The binder, a nanobody, covers a patch of helices and loops on a putative gamma-glutamylcyclotransferase from Halobacteria, where tyrosines and other uncharged side chains lie among acidic residues and arginines. Structures and outcomes here are all computed, so every statement about binding is a prediction drawn from a modelled interface.

Target sequence: MDVFVYGTLTDPERVASVVSAYEFLAEATLHGLHRVDGRYPTLAPGGTVSGRVLRTQEVEALDAYEGVETGLYVRVSVPRDTPESDAAVAVYVGDPNSLGADAEWPGRGSFPERVRRFVRENEVVVRTRE

Starting nanobody sequence: QVKLQQSGGGLVQPGGSLRLSCAASESLSSFLVAGWYRQAPGNQRELVATILISGSTKYADSVKGRFTISRDNAKNTVYLQMNNLEPGDTAVYYCNLFNRDEDGNNIHYWGQGTQVTVSS

Computed backbone of the complex, before any changes:
């Protein structure tokens, strides 16, 4: 799985504490979302954020670290805009109310439903440098 | 050190109800997530329900519509209301508080476990 990371997982020491095998593939930009700070970083609709693409097979370890099972972060699939690959990239988005972050997700329904709908409808994409 | 004291389990007939309680030694508002897990013999511990500091809740599909997680911040207590209990709900139930420290490490605090047995 390839993951766009923009917070604590941009640090190699943090990644090594969470997964046993990984590779940082590229610096990248996520278009259509921007970083907001709370207790931990998350994303909000609009703009861009710089980050890195991380590759690992240990999806469950990353999900556990981000608290996906509890609902603290949601993992969503984002298209990649690069000639070398059209494979989707995962992105973790944290619940702004639980993190104390200034983000509003439009629409109705649960936080994960609003995030997935926004990503689908607003051409949120990951672009690698080079 | 955070301490979690559980109560409220026991033996109940199918279709019955139980309410589990988990009292924390510190303010619940200090934790990002509170939850209930369960473990039957020979199985992995599974998530049952969570409540985030925001008040948002999440449930396992197997308990959706039958179980309700709640909290009382004044009493520092997390509850699990269990209705329409089935034999498959028989397990040890654990409450959990989750936080992340300043270095980004995930920290889980576990209660001692409460047996719930559903049998005719």
């Amino acid at each position: 799985m390839d993951v766009f990371v923009y917070g604590t997982l941009t640090d190699p020491e943090r990644v090594a504490s969470v997964v046993s095998a990984y590779e940082f593939l590229a610096e990248a930009t996520l278009h259509g979302l921007h970083r907001v700070d709370g207790r931990y970083p998350t994303l909000a609709p609009g703009g861009t954020v710089s980050g890195r693409v991380l590759r690992t097979q240990e999806v469950e370890a990353l999900d556990a670290y981000e608290g996906v099972e509890t609902g603290l972060y949601v993992r969503v699939s984002v298209p990649r805009d690069t000639p070398e690959s059209d494979a989707a990239v995962a992105v973790y988005v944290g619940d702004p109310n639980s993190l104390g972050a200034d983000a509003e997700w439009p629409g109705r329904g649960s936080f994960p439903e609003r995030v997935r709908r926004f990503v689908r409808e607003n051409e949120v994409v990951v672009r690698t440098r080079e | 050190q955070v301490k979690l004291q559980q109560s409220g389990g026991g033996l109940v007939q199918p279709g019955g109800s139980l309410r589990l309680s988990c009292a924390a030694s510190e303010s619940l508002s200090s934790f990002l997530v509170a939850g209930w897990y369960r473990q039957a013999p020979g199985n992995q511990r599974e998530l049952v329900a969570t409540i985030l500091i925001s008040g948002s809740t999440k449930y396992a599909d197997s308990v959706k519509g039958r179980f309700t997680i709640s909290r009382d911040n004044a009493k520092n207590t997390v509850y699990l209301q269990m209705n329409n209990l089935e034999p498959g709900d028989t397990a040890v139930y654990y409450c959990n508080l989750f936080n992340r420290d300043e270095d980004g490490n995930n920290i889980h605090y576990w209660g001692q476990g409460t047996q719930v047995t559903v049998s005719s």

Residues are numbered sequentially along each chain, not by an antibody scheme. At the outset, the binder's CDR1 meets target R39 and T70, its CDR2 lies against target V68 to L72 and D95 to S98, and its CDR3 reaches target R14, Y40 and Y65. Every mutation is in the binder, and each mutant is built on and compared with the current lead, initially the starting design.

R100M with D103G, both in CDR3, is expected to give a weaker binder. R100 lies against target Y40 and Y65 and hydrogen-bonds to both, whereas methionine keeps only the packing with Y40. G103 preserves the backbone hydrogen bond that D103 makes to target R14. The lost contacts point toward position 100, though neither mutation is tested alone.

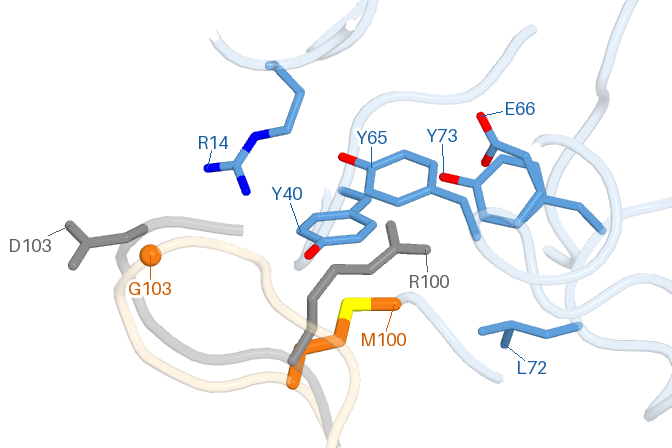
R100M and D103G near target R14, Y40 and Y65, with old side chains in gray, new ones in orange and target residues in blue. Throughout, dashed lines are the polar contacts of just the one model drawn; a bond that most other predictions lack is treated as absent in the text.

S30Q, in CDR1, is expected to be a stronger binder and becomes the current lead. Serine and glutamine both only graze target R39, so local contacts do not explain the gain. Elsewhere, binder G104 acquires a backbone hydrogen bond to target Y65 and binder L52 loses touch with target D95, suggesting a small adjustment of the pose.

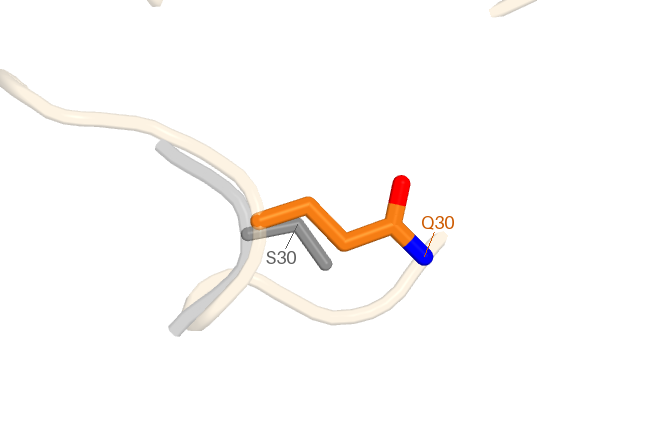
S30Q, with no target residue near enough to be drawn.

With I53T in CDR2, the mutant is predicted to bind more weakly. Threonine still rests against target S98, but binder S54 no longer packs with that residue, and the bond from binder G104 to target Y65 disappears. The smaller, more polar side chain may support this part of CDR2 less well.

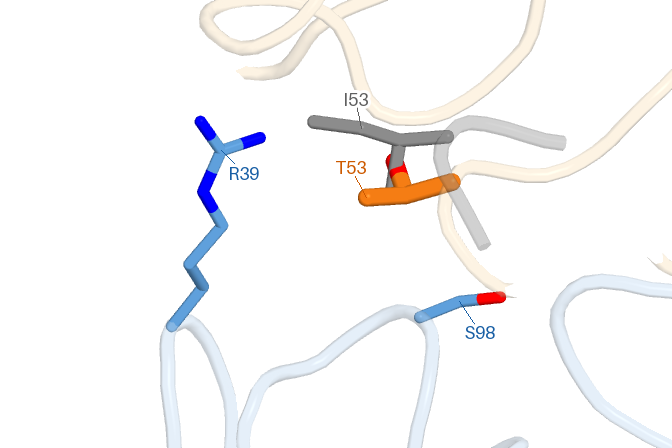
I53T beside target R39 and S98.

L32K, in CDR1, is expected to be a much weaker binder. Leucine sits against target R39 and Y40, while the lysine mutant cannot be placed reliably on the target. A positive charge next to an arginine, in a spot suited to a hydrocarbon, is a plausible cause.

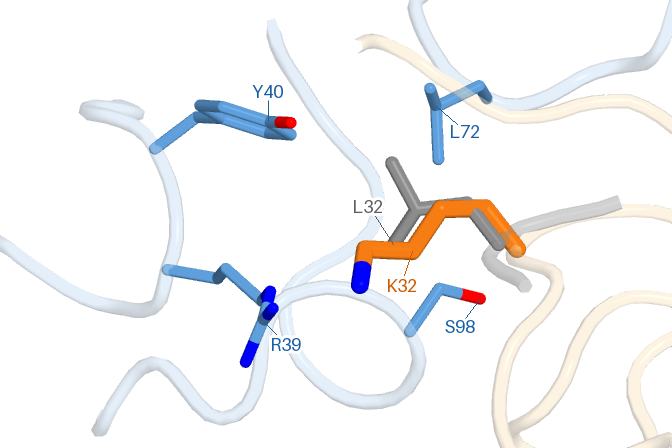
L32K among target R39, Y40, L72 and S98.

For L52A in CDR2, the prediction is a far weaker binder. Leucine spans target G71, L72 and S98, and with alanine the model finds no dependable binding arrangement. A lone methyl group probably leaves too much of that surface uncovered.

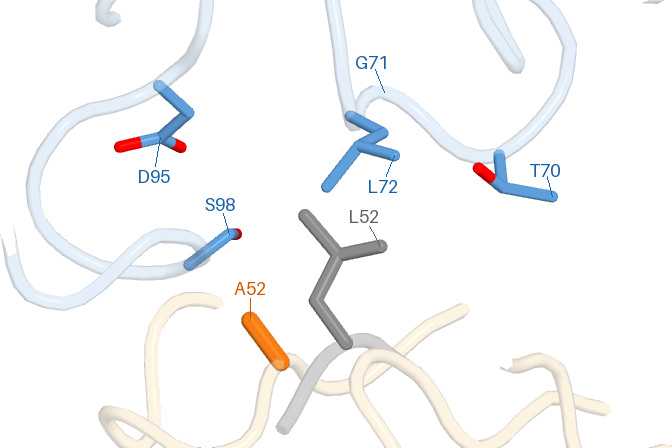
L52A near target T70, G71, L72, D95 and S98.

S54D, also in CDR2, is expected to weaken binding greatly. Serine fits against target N97 and S98 and hydrogen-bonds to S98. Aspartate retains only the N97 contact and brings its negative charge close to target D95, which probably repels it. Binder K58 also loses its packing with target E69, and binder G104 its bond to target Y65.

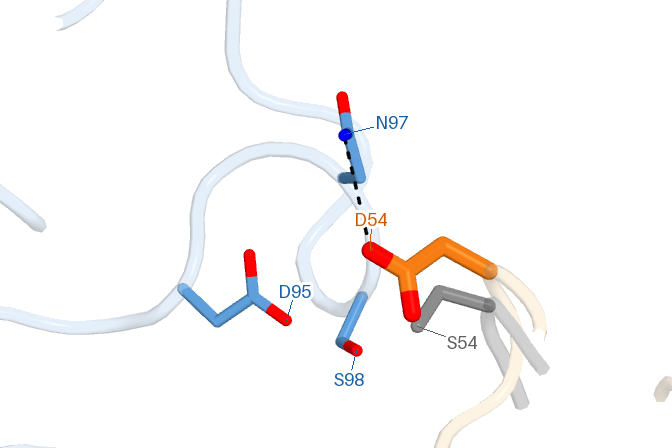
S54D beside target D95, N97 and S98.

Combining S29N in CDR1 with I53T gives a mutant predicted to be a weaker binder. Position 29 only brushes target R39 with either side chain, while T53 has just a marginal contact with target S98, where isoleucine fits closely. I53T is already unfavorable alone, and S29N evidently does not make up for it.

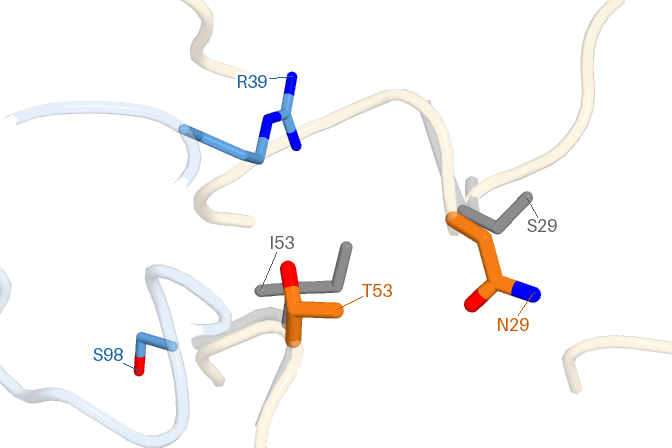
S29N and I53T with target R39 and S98.

L32M is expected to be a weaker binder. Methionine keeps the contact with target R39 but trades Y40 for L72. Binder F98 also reaches target L72, while binder S54 loses its packing against target S98. The decline is smaller than with lysine, consistent with a site that prefers nonpolar side chains but is sensitive to their shape.

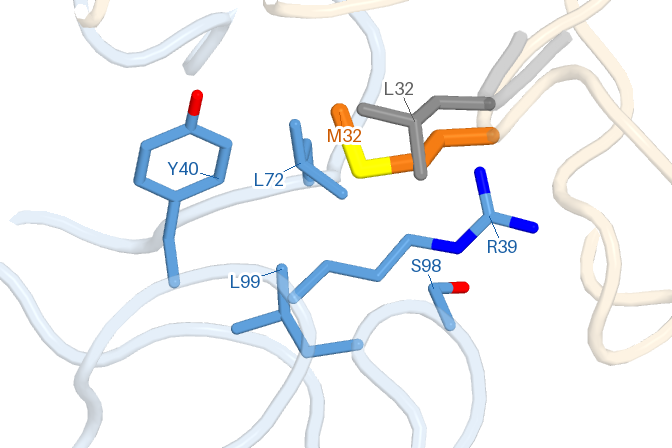
L32M among target R39, Y40, L72, S98 and L99.

A much weaker binder is predicted for L32R together with N106K in CDR3. In the current lead, L32 touches target R39 and Y40, and N106 lies against target Y65 and hydrogen-bonds to its backbone. The mutant has no trustworthy placement. This echoes L32K and fits a dislike of positive charge at 32, although N106K may contribute.

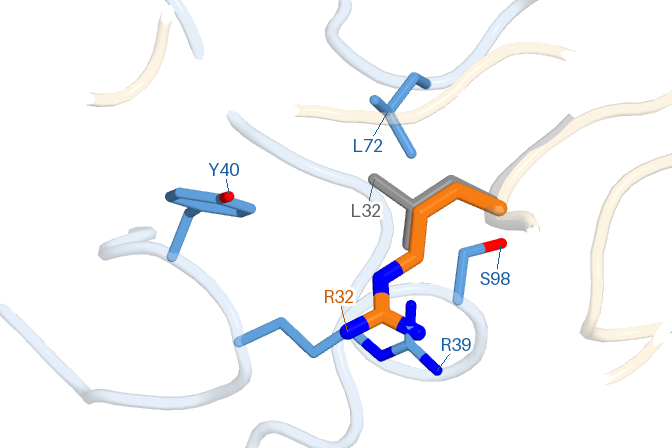
L32R, overlaid on the current lead's pose, with target R39, Y40, L72 and S98.

G104W, in CDR3, is expected to bind less strongly. Glycine's backbone bond to target Y65 gives way to one with R14, and tryptophan settles against target T8 and Y40. Binder N106 gains a bond to the backbone of target A64, but D101 loses its backbone bond to target Y40, and K58 loses its bond to target V68 and its packing with E69. The large ring seems to buy new contacts by disturbing existing ones.

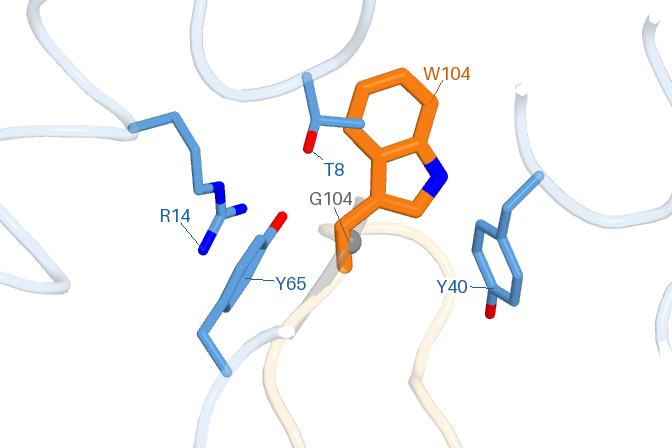
G104W near target T8, R14, Y40 and Y65.

V33H in CDR1, paired with N106M, is expected to be a far weaker binder. V33 normally rests on target T70 and N106 bonds to the backbone of target Y65, but the mutant's position on the target is unresolved. Histidine may crowd T70, and methionine cannot replace asparagine's amide hydrogen bond. Either mutation or both could be responsible.

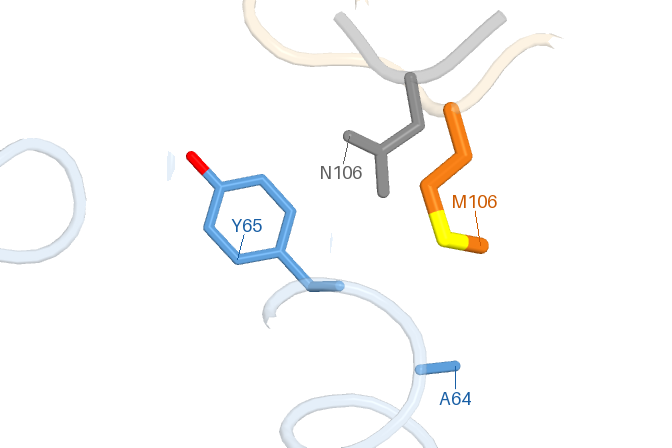
N106M beside target A64 and Y65.

D101V, in CDR3, lowers the predicted binding strength. Aspartate and valine make the same backbone hydrogen bond to target Y40, so the contacts offer no explanation. Valine may simply suit the loop's shape or solvent exposure less well.

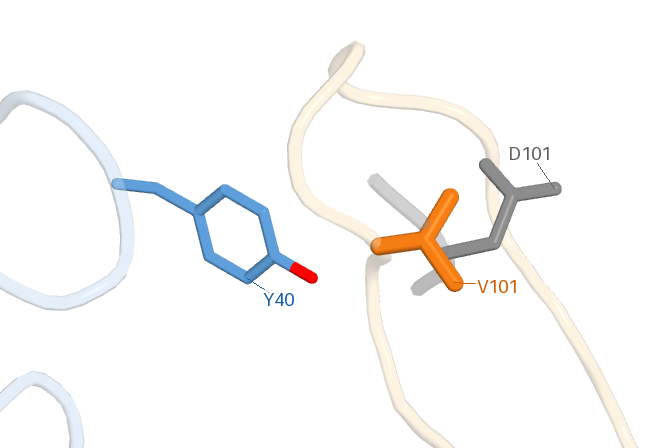
D101V next to target Y40.

The mutant carrying G104L and N106I is expected to be a weaker binder. Leucine reaches target T8 and Y40 and isoleucine stays against Y65, but both positions lose their hydrogen bonds to Y65. As with G104W, the bonds from binder K58 to target V68 and from binder D101 to target Y40 also go. Added nonpolar contact apparently fails to repay the polar losses.

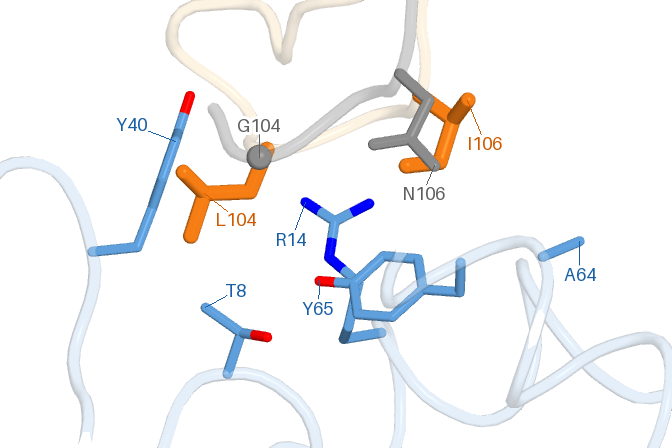
G104L and N106I with target T8, R14, Y40, A64 and Y65.

D103W with G104Y is likewise predicted to bind more weakly. W103 keeps the backbone bond to target R14, while Y104 leans on target Y40 and gives up glycine's bond to Y65. Binder D101 again loses its bond to Y40. That loss accompanies tryptophan, leucine and tyrosine at 104, suggesting that bulk there displaces the loop.

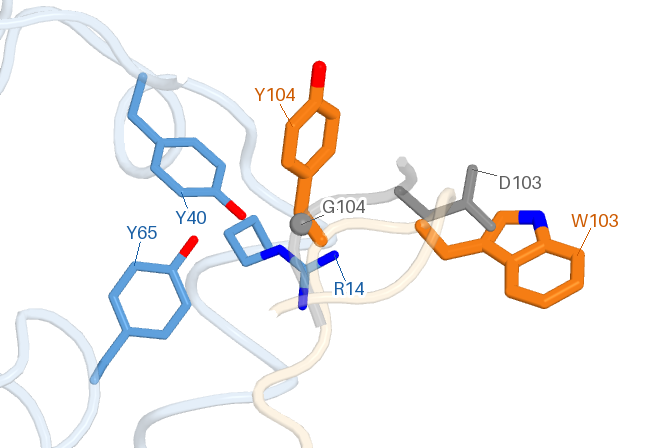
D103W and G104Y near target R14, Y40 and Y65.

T50L in CDR2, combined with R100K, is expected to yield a weaker binder. Leucine still touches target T70 but lacks the hydroxyl that bonds to its backbone. Lysine keeps contact with target Y40 and the bond to Y65's backbone, and reaches L72. It loses arginine's packing with Y65, its backbone bond to Y40 and the salt bridge to target E66 seen in the current lead. Binder L47 and K58 also stop packing with target E69. Keeping the charge at 100 does not preserve the contacts, though the two mutations' effects cannot be separated.

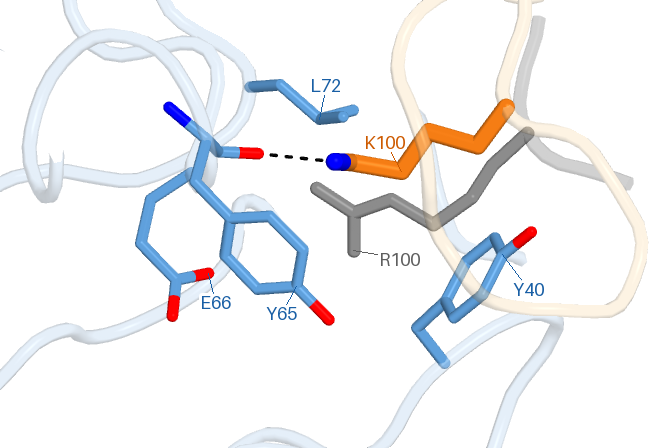
R100K among target Y40, Y65, E66 and L72.

Q30S with I53T is expected to be a weaker binder. The restored serine, like glutamine, only skims target R39. T53 now hydrogen-bonds to the backbone of target S98 in place of isoleucine's packing, and binder S54 loses its own packing there. The result agrees with the separate tests of both positions.

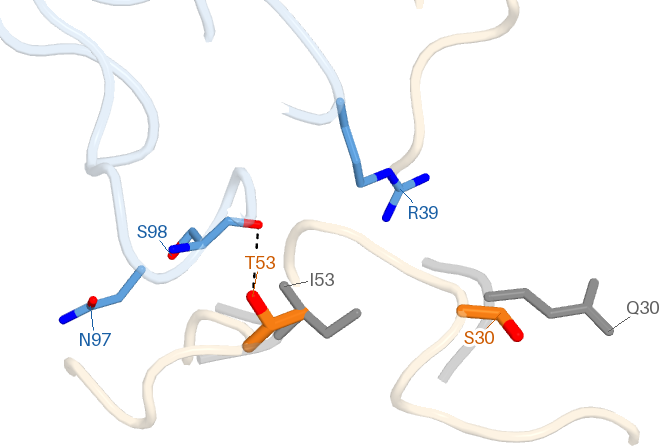
Q30S and I53T with target R39, N97 and S98.

For L32F with I53L, weaker binding is predicted. Phenylalanine adds target L72 and L99 to the contacts with R39 and Y40, binder F98 also meets L72, and L53 stays against target S98. However, binder R100 and G104 lose their backbone bonds to target Y40 and Y65, respectively. The ring may be shifting CDR3, but a cost from I53L cannot be excluded.

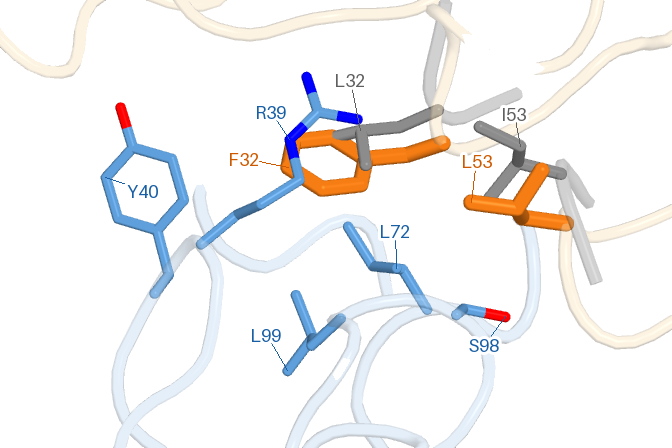
L32F and I53L near target R39, Y40, L72, S98 and L99.

L32I with D101S is expected to be a stronger binder, and this mutant becomes the current lead. Isoleucine keeps target R39 and Y40 and also engages L72, S98 and L99. S101 has no persistent target contact, so its backbone bond to Y40 is gone, but binder N99 now hydrogen-bonds to Y40. Binder G104 adds a backbone bond to target R14, while K58 loses its bond to target V68. Isoleucine's compact, branched shape may fill the site without unsettling CDR3, though the gain can only be assigned to the pair.

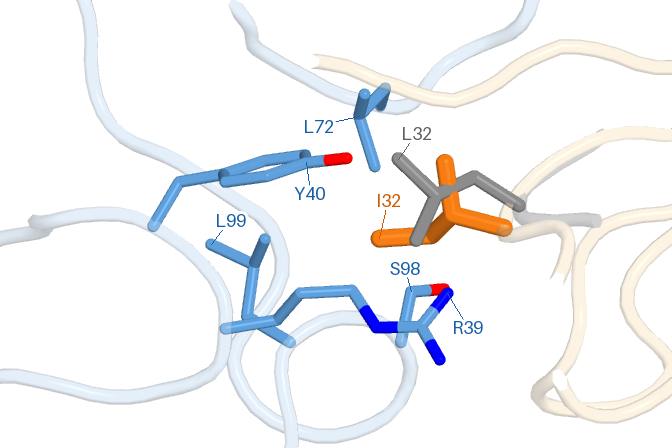
L32I among target R39, Y40, L72, S98 and L99.

This last mutant is the best design overall, carrying S30Q, L32I and D101S. It is expected to be a much stronger binder than the starting nanobody, and its modelled interface is of moderate confidence.

Final sequence: QVKLQQSGGGLVQPGGSLRLSCAASESLSQFIVAGWYRQAPGNQRELVATILISGSTKYADSVKGRFTISRDNAKNTVYLQMNNLEPGDTAVYYCNLFNRSEDGNNIHYWGQGTQVTVSS

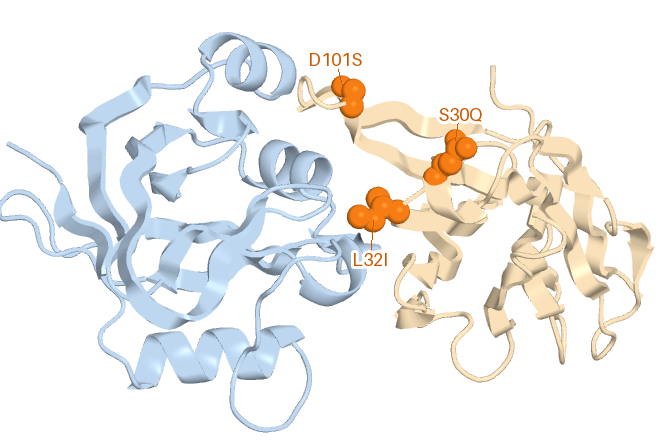
The whole final complex, with the target in pale blue, the binder in pale orange and side chains that differ from the start as orange spheres.

For this target, the predictions favor close nonpolar packing from CDR1 and CDR2 alongside a hydrogen-bonded CDR3. Binder position 32 prefers a branched aliphatic side chain against target R39 and Y40, with isoleucine, tested alongside S101, also reaching L72 and L99. Binder L52 and I53 supply hydrophobic bulk near target S98, and 54 suits a small, neutral hydrogen-bonding residue. Glutamine is favored over serine at 30, for reasons that remain unclear. Binder V33 and T50 cover target T70, though their replacements are tested only in pairs.

In CDR3, the favored designs keep R100 against target Y40, Y65 and E66, glycine at 104 for backbone bonds to target R14 and Y65, and N106 for its bond to Y65's backbone, with the evidence for 100 and 106 also coming from paired mutations. The predictions argue against positive charge at 32, negative charge at 54 beside target D95, alanine at 52, threonine at 53, valine at 101 and bulk at 104, where extra packing comes at the expense of existing hydrogen bonds.